# Design review: a minibinder against a Micrarchaeota flavin reductase family protein

The starting design was a 69-residue, four-helix minibinder, modelled against a flavin reductase family protein from a Micrarchaeota archaeon.

Target sequence: MEKPYHLLYPMRVVLVSARYEGKESIMPAAWCFPLSSDPPMFGVAIAKKRFTYSLIHKSKAFAINLASPDMQEGVLLCGSKSGRDSDKFAATGWKREEGKKTVLVGEAPASIECEVEKEIEAGDHVVFVGKAINVVKRGDAKGIYQSGGTEFIGL

Starting design: MLTAEERVERYLRRAKGIEVLIDFFKEQGVDFSLLTEEDVRQALNDSSGELNFEDTAEALRETARRKRQ

Computed backbone of the complex, before any changes:
Amino acid sequence: MEKPYHLLYPMRVVLVSARYEGKESIMPAAWCFPLSSDPPMFGVAIAKKRFTYSLIHKSKAFAINLASPDMQEGVLLCGSKSGRDSDKFAATGWKREEGKKTVLVGEAPASIECEVEKEIEAGDHVVFVGKAINVVKRGDAKGIYQSGGTEFIGL
Amino acid sequence: MLTAEERVERYLRRAKGIEVLIDFFKEQGVDFSLLTEEDVRQALNDSSGELNFEDTAEALRETARRKRQ
Repeated sequence: MEKPYHLLYPMRVVLVSARYEGKESIMPAAWCFPLSSDPPMFGVAIAKKRFTYSLIHKSKAFAINLASPDMQEGVLLCGSKSGRDSDKFAATGWKREEGKKTVLVGEAPASIECEVEKEIEAGDHVVFVGKAINVVKRGDAKGIYQSGGTEFIGL
Repeated sequence: MLTAEERVERYLRRAKGIEVLIDFFKEQGVDFSLLTEEDVRQALNDSSGELNFEDTAEALRETARRKRQ
């Protein structure tokens, strides 16, 4: 039986990056959304059991890195490993870029670096509400959208 | 005629870069020979906002366990 949120597919996939005390993570996420235009604010829903949750909770910062179709193998790889146990940048071959408060994915067509303003519990997830503090655009690219299973649409 | 494992692998290979996932699921002890394409599709679709394949592997291991019984 399909979950109700499958009705919202296709959903854009982004890469959420975070850092705390020298530990880093890159996690694919499809439950990422704008919340405010002025100031620019974004939400990302993350299960509390994720390593990335702990990094964001402690650092109060995260980055939303757009993913382009040529990054798809790395996206799948990031979903197959925990940053607790592996260096995602080494595994993907992606370059670190230093943000104002956290790490950015250098291959991303754009990065939106956020400082957490609040955390909202929503069942088994927490929504991190972040204010954009740094926006880096590196180029134009189509997105990756999850349409079902491992199917991704480049748009 | 494809075996069950071959059907699952073919389904997974539709996505670019999917060899990463096939290797990962096998490393995590997922027995494809007991699974259908539908089992795998449902487990992948049931991700809860993260593309977390450790959770998917656990779900697939449990499905395979039930079919073995």

The binder's loop between helices 3 and 4 lay along the target, with G49 hydrogen-bonded to the backbone of target A30 and E50 paired with target R50. Helix 2 and the start of helix 4 leaned on the target's helical stretch from E73 to S80, while helix 3 met target G148 to T150. All structures and binding effects described here were predicted by computation, and none was measured.

## Round 1: L51F/D55N

Binder loop residue L51 sat among target V13, P28, Q146 and F152, and D55 in helix 4 formed salt bridges with target K49 and R50. The variant scored level with the starting design, which remained the current lead. Phenylalanine kept leucine's partners and added target A29, while asparagine lost the salt bridges. Those bridges may be dispensable, unless the larger ring compensated.

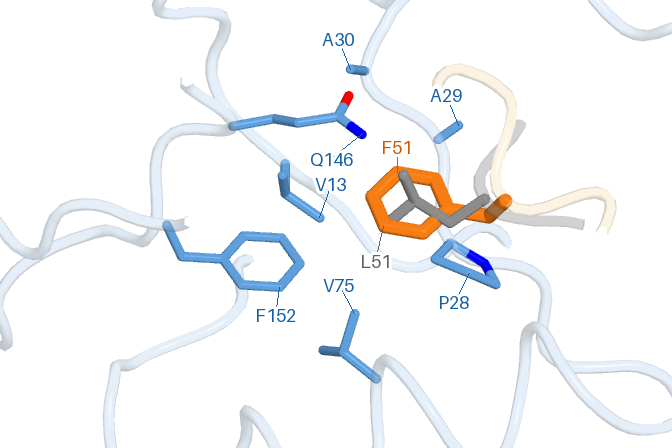
L51F among target V13, P28, A29 and F152, with the old side chain gray, the new one orange and target residues blue. Here and below, any dashes link polar atoms that lie close in one sampled model; only those that persist from model to model count as bonds in the text.

## Round 2: Q42E/N52I

Q42 in binder helix 3 grazed target M1, and loop residue N52 rested against target R50. Predicted affinity hardly moved, and neither mutation was kept. Glutamate made no lasting contact, while isoleucine added target M27 and P28, a gain possibly offset by contacts lost from helix 3.

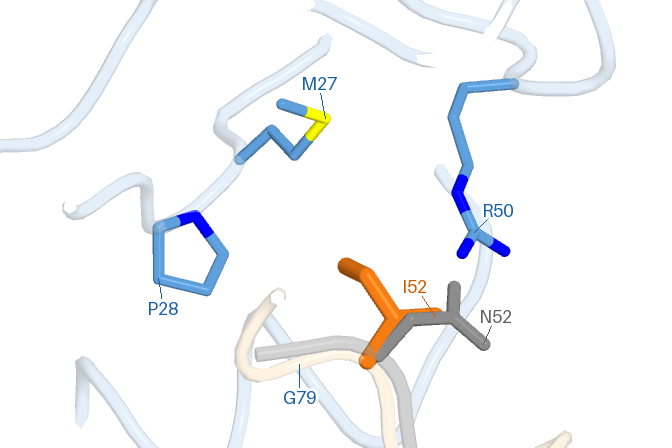
N52I beside target M27, P28 and R50.

## Round 3: A15I/S48P

In the binder's loops, A15 lightly touched target Q72 and T150, and the S48 backbone hydrogen-bonded to target H125. Predicted affinity rose, making this the current lead. Isoleucine settled against target T150, and proline kept the backbone bond while adding target Y5 and W31. Proline suits aromatic neighbours and may have stiffened the loop, but either mutation could account for the gain.

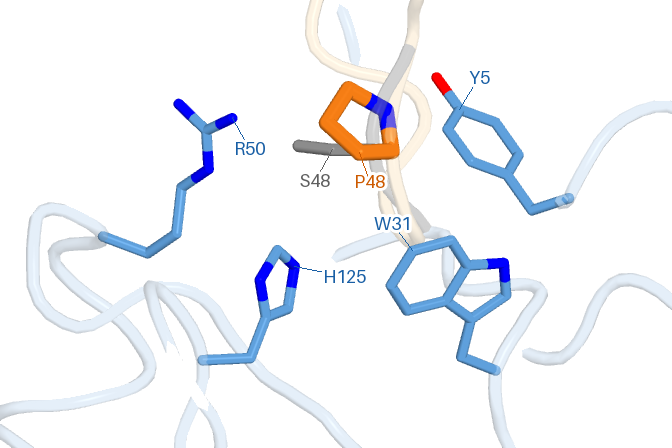
S48P with target Y5, W31 and H125.

## Round 4: I18L/F53Y

I18 in binder helix 2 brushed target L76. F53 in helix 4 lay against target L76, G79 and S80, with a backbone bond to that glycine. The pair was predicted to be tolerated, without benefit, and was set aside. Leucine engaged target L76 and T150. Tyrosine reproduced phenylalanine's contacts, its hydroxyl apparently adding little.

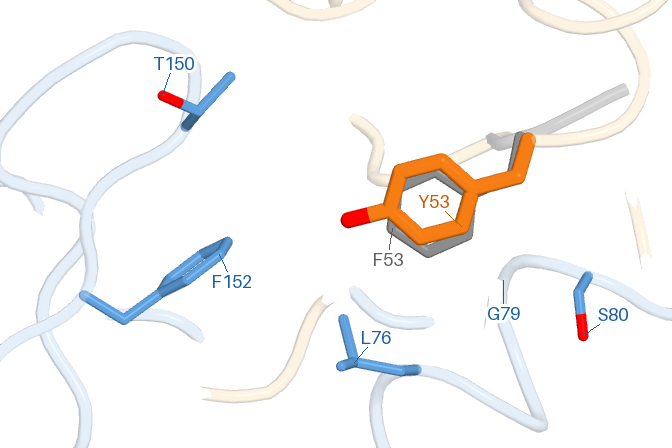
F53Y against target L76, G79 and S80.

## Round 5: I18G/T63I

Binder I18 still only skimmed target L76, and T63 in helix 4 had no stable target partner. This design scored far above the current lead and replaced it. Neither new residue gained contacts, so local interactions do not explain the result. Elsewhere, binder Y11 gained a hydrogen bond to target T150, and binder K16 another to the backbone of target P69. Glycine may have let the neighbouring loop resettle, or isoleucine may have stabilized helix 4.

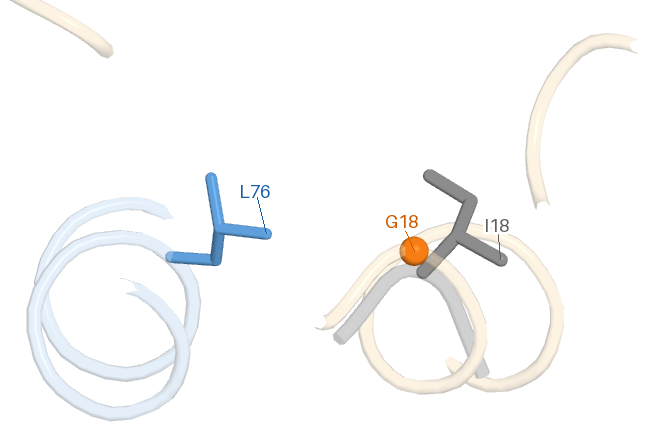
I18G near target L76.

## Round 6: E19D/D23E

Neither E19 nor D23, both in binder helix 2, touched the target consistently. Swapping them left predicted affinity about the same, and the current lead stood. The replacements also stayed clear of the target and preserved the charge, which probably explains the indifference.

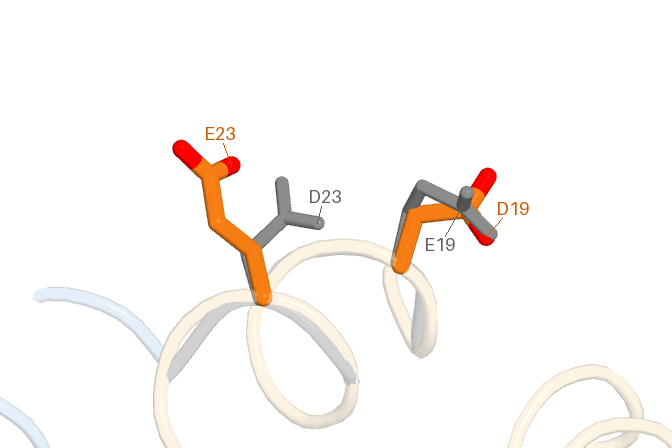
E19D/D23E on the binder, with no target residue close enough to draw.

## Round 7: E50L/E54W

Binder loop residue E50 touched target M27, paired with target R50, and hydrogen-bonded to target H125 and the A47 backbone. E54 in binder helix 4 grazed target G79. Predicted affinity fell sharply, and the variant was dropped. Leucine lost the whole polar network and met target Q146 instead, while tryptophan only brushed target S80 and K81. Removing a well-paired carboxylate at position 50 was the likelier cause.

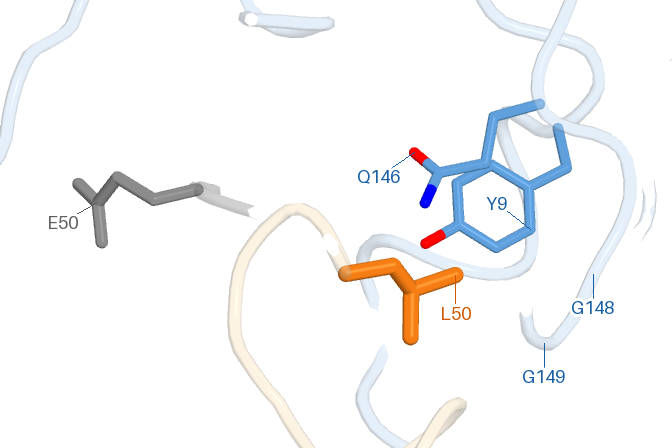
E50L near target Y9, Q146 and G149, with the old binder overlaid on the new pose.

## Round 8: F24W/P48I

F24 in binder helix 2 rested on target S80, and P48 held the loop against target Y5, W31 and H125. The combination was predicted to be severely damaging and was not kept. Tryptophan still reached target S80, but isoleucine had no lasting contact, and binder L51 lost its backbone bond to target P28. The loop's shape may depend on proline, though tryptophan could share the blame.

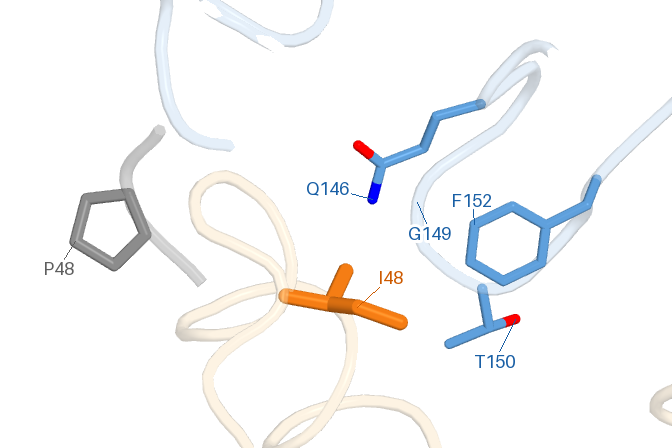
P48I with target Q146, G149, T150 and F152, the old binder superimposed on the new pose.

## Round 9: N45Y/F53H

N45 in binder helix 3 hydrogen-bonded to target H6, Y9 and G149, while binder F53 covered target L76, G79 and S80. The variant scored below the current lead and was discarded. Tyrosine retained the backbone bonds but lost asparagine's side-chain bonds to target H6 and G149. Histidine kept its neighbours and added a bond to the backbone of target L76. The cost may therefore have arisen at position 45, although a more polar ring at 53 could also have contributed.

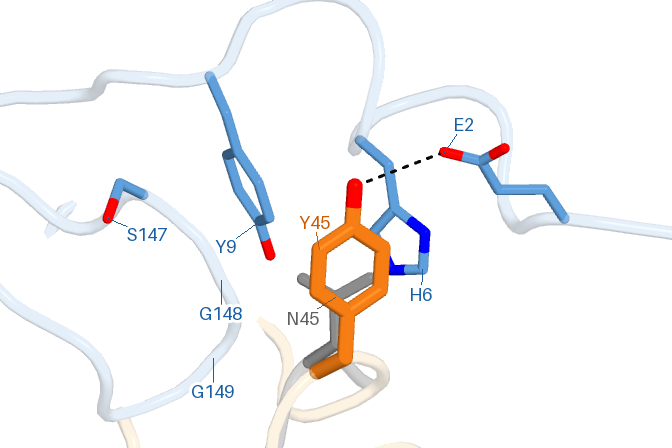
N45Y among target H6, Y9, G148 and G149.

## Round 10: G17R/V20L

Binder loop residue G17 lay just within reach of target E73 and L76, and V20 in helix 2 contacted both, along with target L77. There was no clear change in predicted affinity, so the current lead stayed. Arginine formed a salt bridge with target E73, but leucine lost target L77 and binder Y11 lost its bond to target T150. These effects may have cancelled.

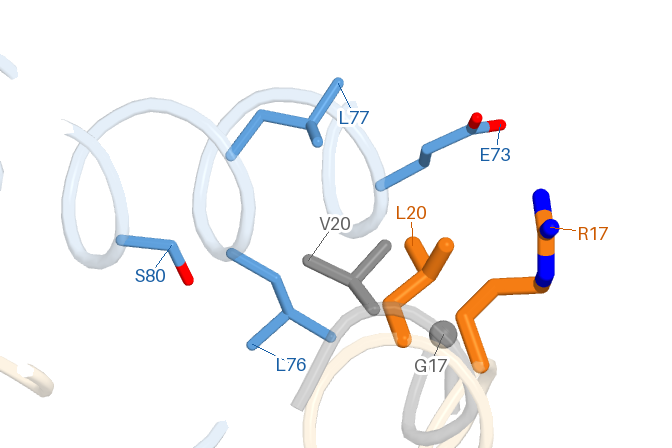
G17R/V20L alongside target E73, L76 and L77.

## Round 11: S47H/P48F

In the binder loop, S47 made glancing contact with target Y5, Y9 and Q146, and P48 nestled against target Y5 and W31. Scoring far below the current lead, the variant went no further. Histidine found no partner, phenylalanine moved to target G149, T150 and F152, and binder G49 lost its bond to target A30. This again suggested that the loop sits differently without proline.

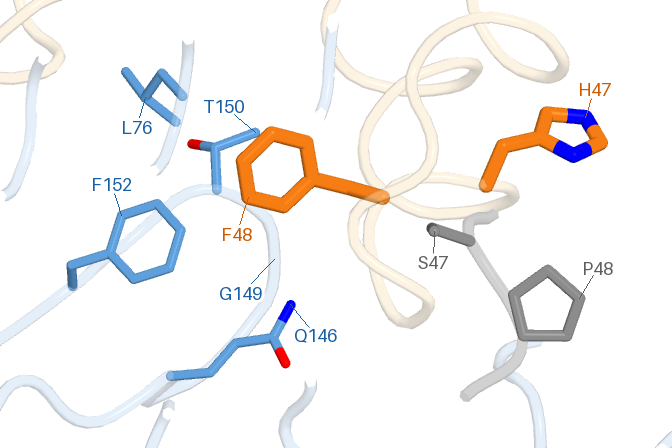
S47H/P48F near target Q146, T150 and F152, with the old binder overlaid on the new pose.

## Round 12: F24R/D55S

Binder F24 touched target S80, and binder D55 paired with target K49 and R50. Predicted affinity fell, and both mutations were left behind. Arginine bonded to the backbone of target S80 but brought its positive charge close to target K81, while serine lost the salt bridges. Since losing those bridges was tolerated in round 1, replacing phenylalanine was the more plausible problem.

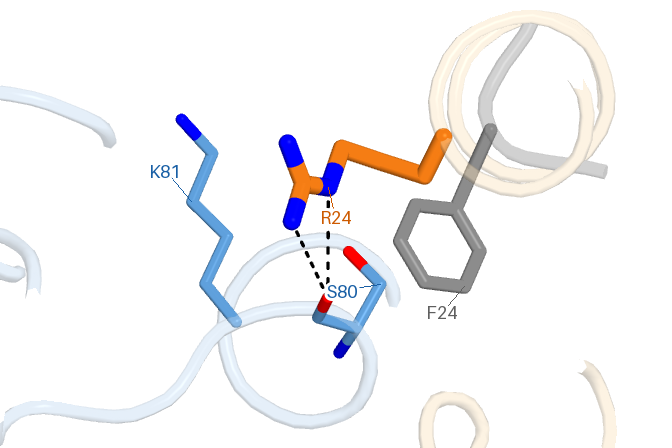
F24R beside target S80 and K81.

## Round 13: Y11E/K16R

Y11 in binder helix 1 hydrogen-bonded to target T150, and loop residue K16 to target P69 and Q72. The pair was predicted to be advantageous and entered the current lead. Those bonds all persisted, arginine now lay against target P69, and binder L44 regained contact with target G149. Arginine's broad, flat end may fit the proline better, but its effect was not separated from glutamate's.

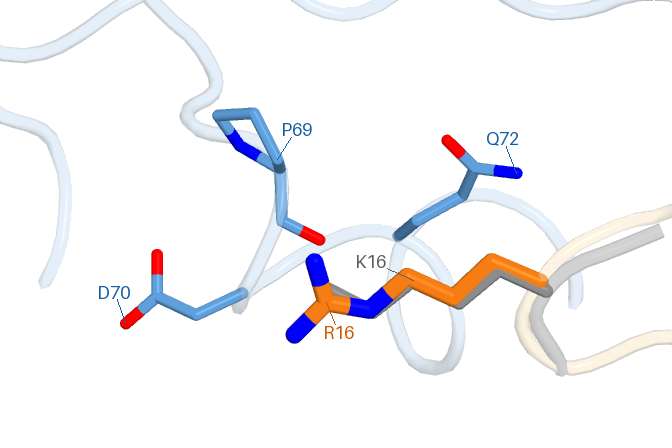
K16R with target P69, D70 and Q72.

## Round 14: V20A/E50D

Binder V20 sat against target E73, L76 and L77, while binder E50 linked target M27, A47, R50 and H125. A steep fall in predicted affinity ruled the variant out. Alanine retained only target L77, and aspartate only the salt bridge. Both side chains were probably too short, which would mean that charge alone is insufficient at position 50.

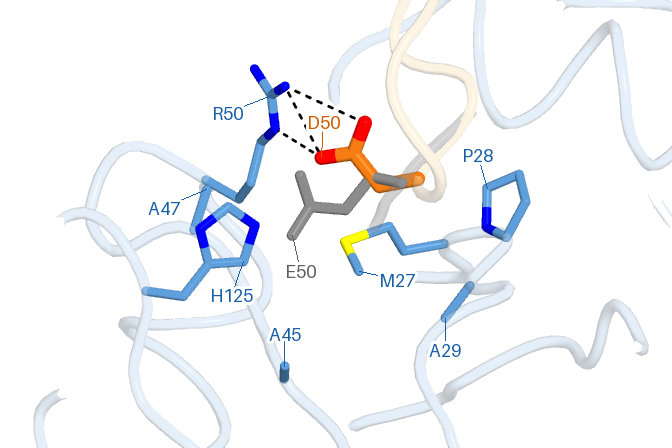
E50D among target M27, A47, R50 and H125.

## Round 15: V20K/L44Y

Binder V20 faced target E73, L76 and L77, and L44 in helix 3 lay on target G149 and T150. These mutations were predicted to be highly damaging and were rejected. Lysine lost all of valine's contacts, and tyrosine kept only target T150. A charged side chain probably suited the leucine patch poorly, and the bulky ring may have shifted helix 3.

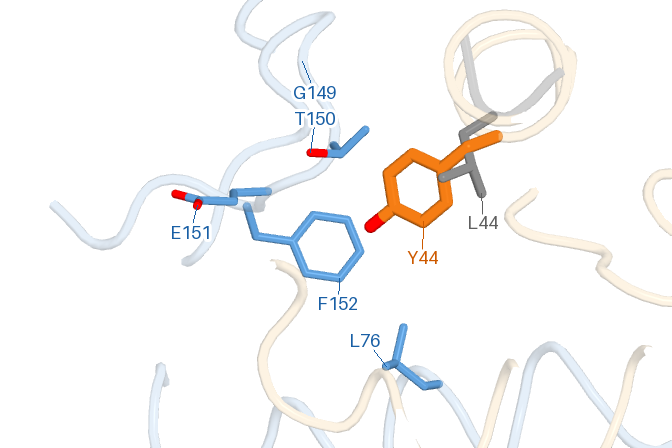
L44Y near target G149, T150 and F152.

## Round 16: E11M/F24M

Binder E11 hydrogen-bonded to target T150, and binder F24 leaned on target S80. The design scored below the current lead, which was retained. Each methionine touched the same partner as its predecessor, but the bond to target T150 disappeared, as did one between binder S47 and target Y5. Losing those bonds or the aromatic ring could explain the decline.

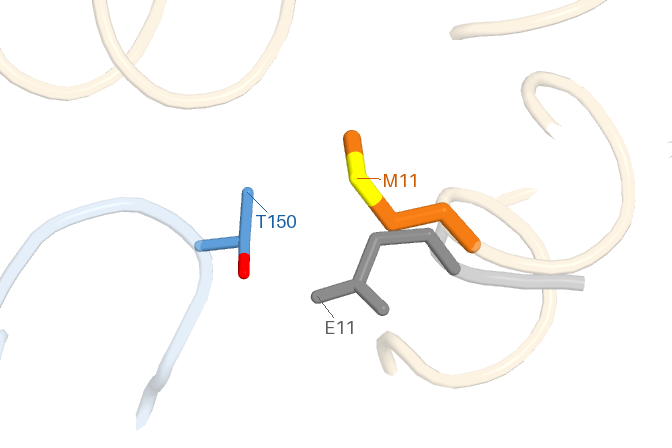
E11M beside target T150.

## The final design: Y11E/A15I/K16R/I18G/S48P/T63I

The best design came from round 13 and included the mutations of rounds 3 and 5. It scored far above the start, with a confidently predicted interface.

Final sequence: MLTAEERVERELRRIRGGEVLIDFFKEQGVDFSLLTEEDVRQALNDSPGELNFEDTAEALREIARRKRQ

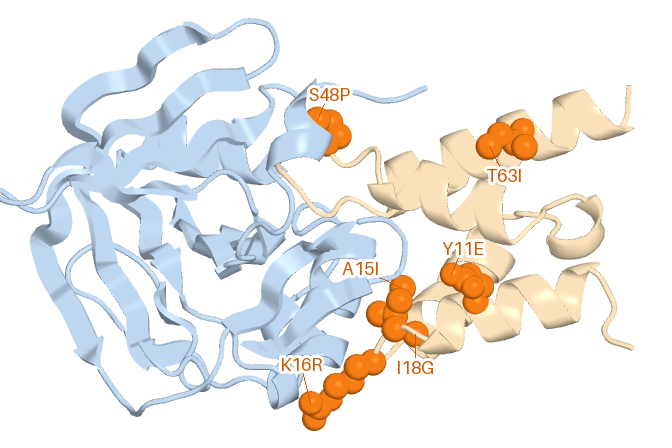
The final complex, with the target pale blue, the binder pale orange and side chains that differ from the start as orange spheres.

## What this target wants

Mutations came in pairs, so preferences at single positions are inferences. The predictions favor a binder loop with proline at 48 against target Y5 and W31, and a full-length glutamate at 50 reaching target A47, R50 and H125. Leucine or phenylalanine fits at 51, and phenylalanine or tyrosine at 53.

Around that loop, they favor valine or leucine at 20 facing target L76, phenylalanine at 24, leucine at 44 and a hydrogen-bonding asparagine at 45. Binder E11 and I15 at target T150, and binder R16 at target P69, complete the favored arrangement, together with binder G18 and I63.

They argue against replacing the binder's P48, shortening or neutralizing its E50, putting positive charge at 20 or 24, and placing bulky rings at 44 or 45.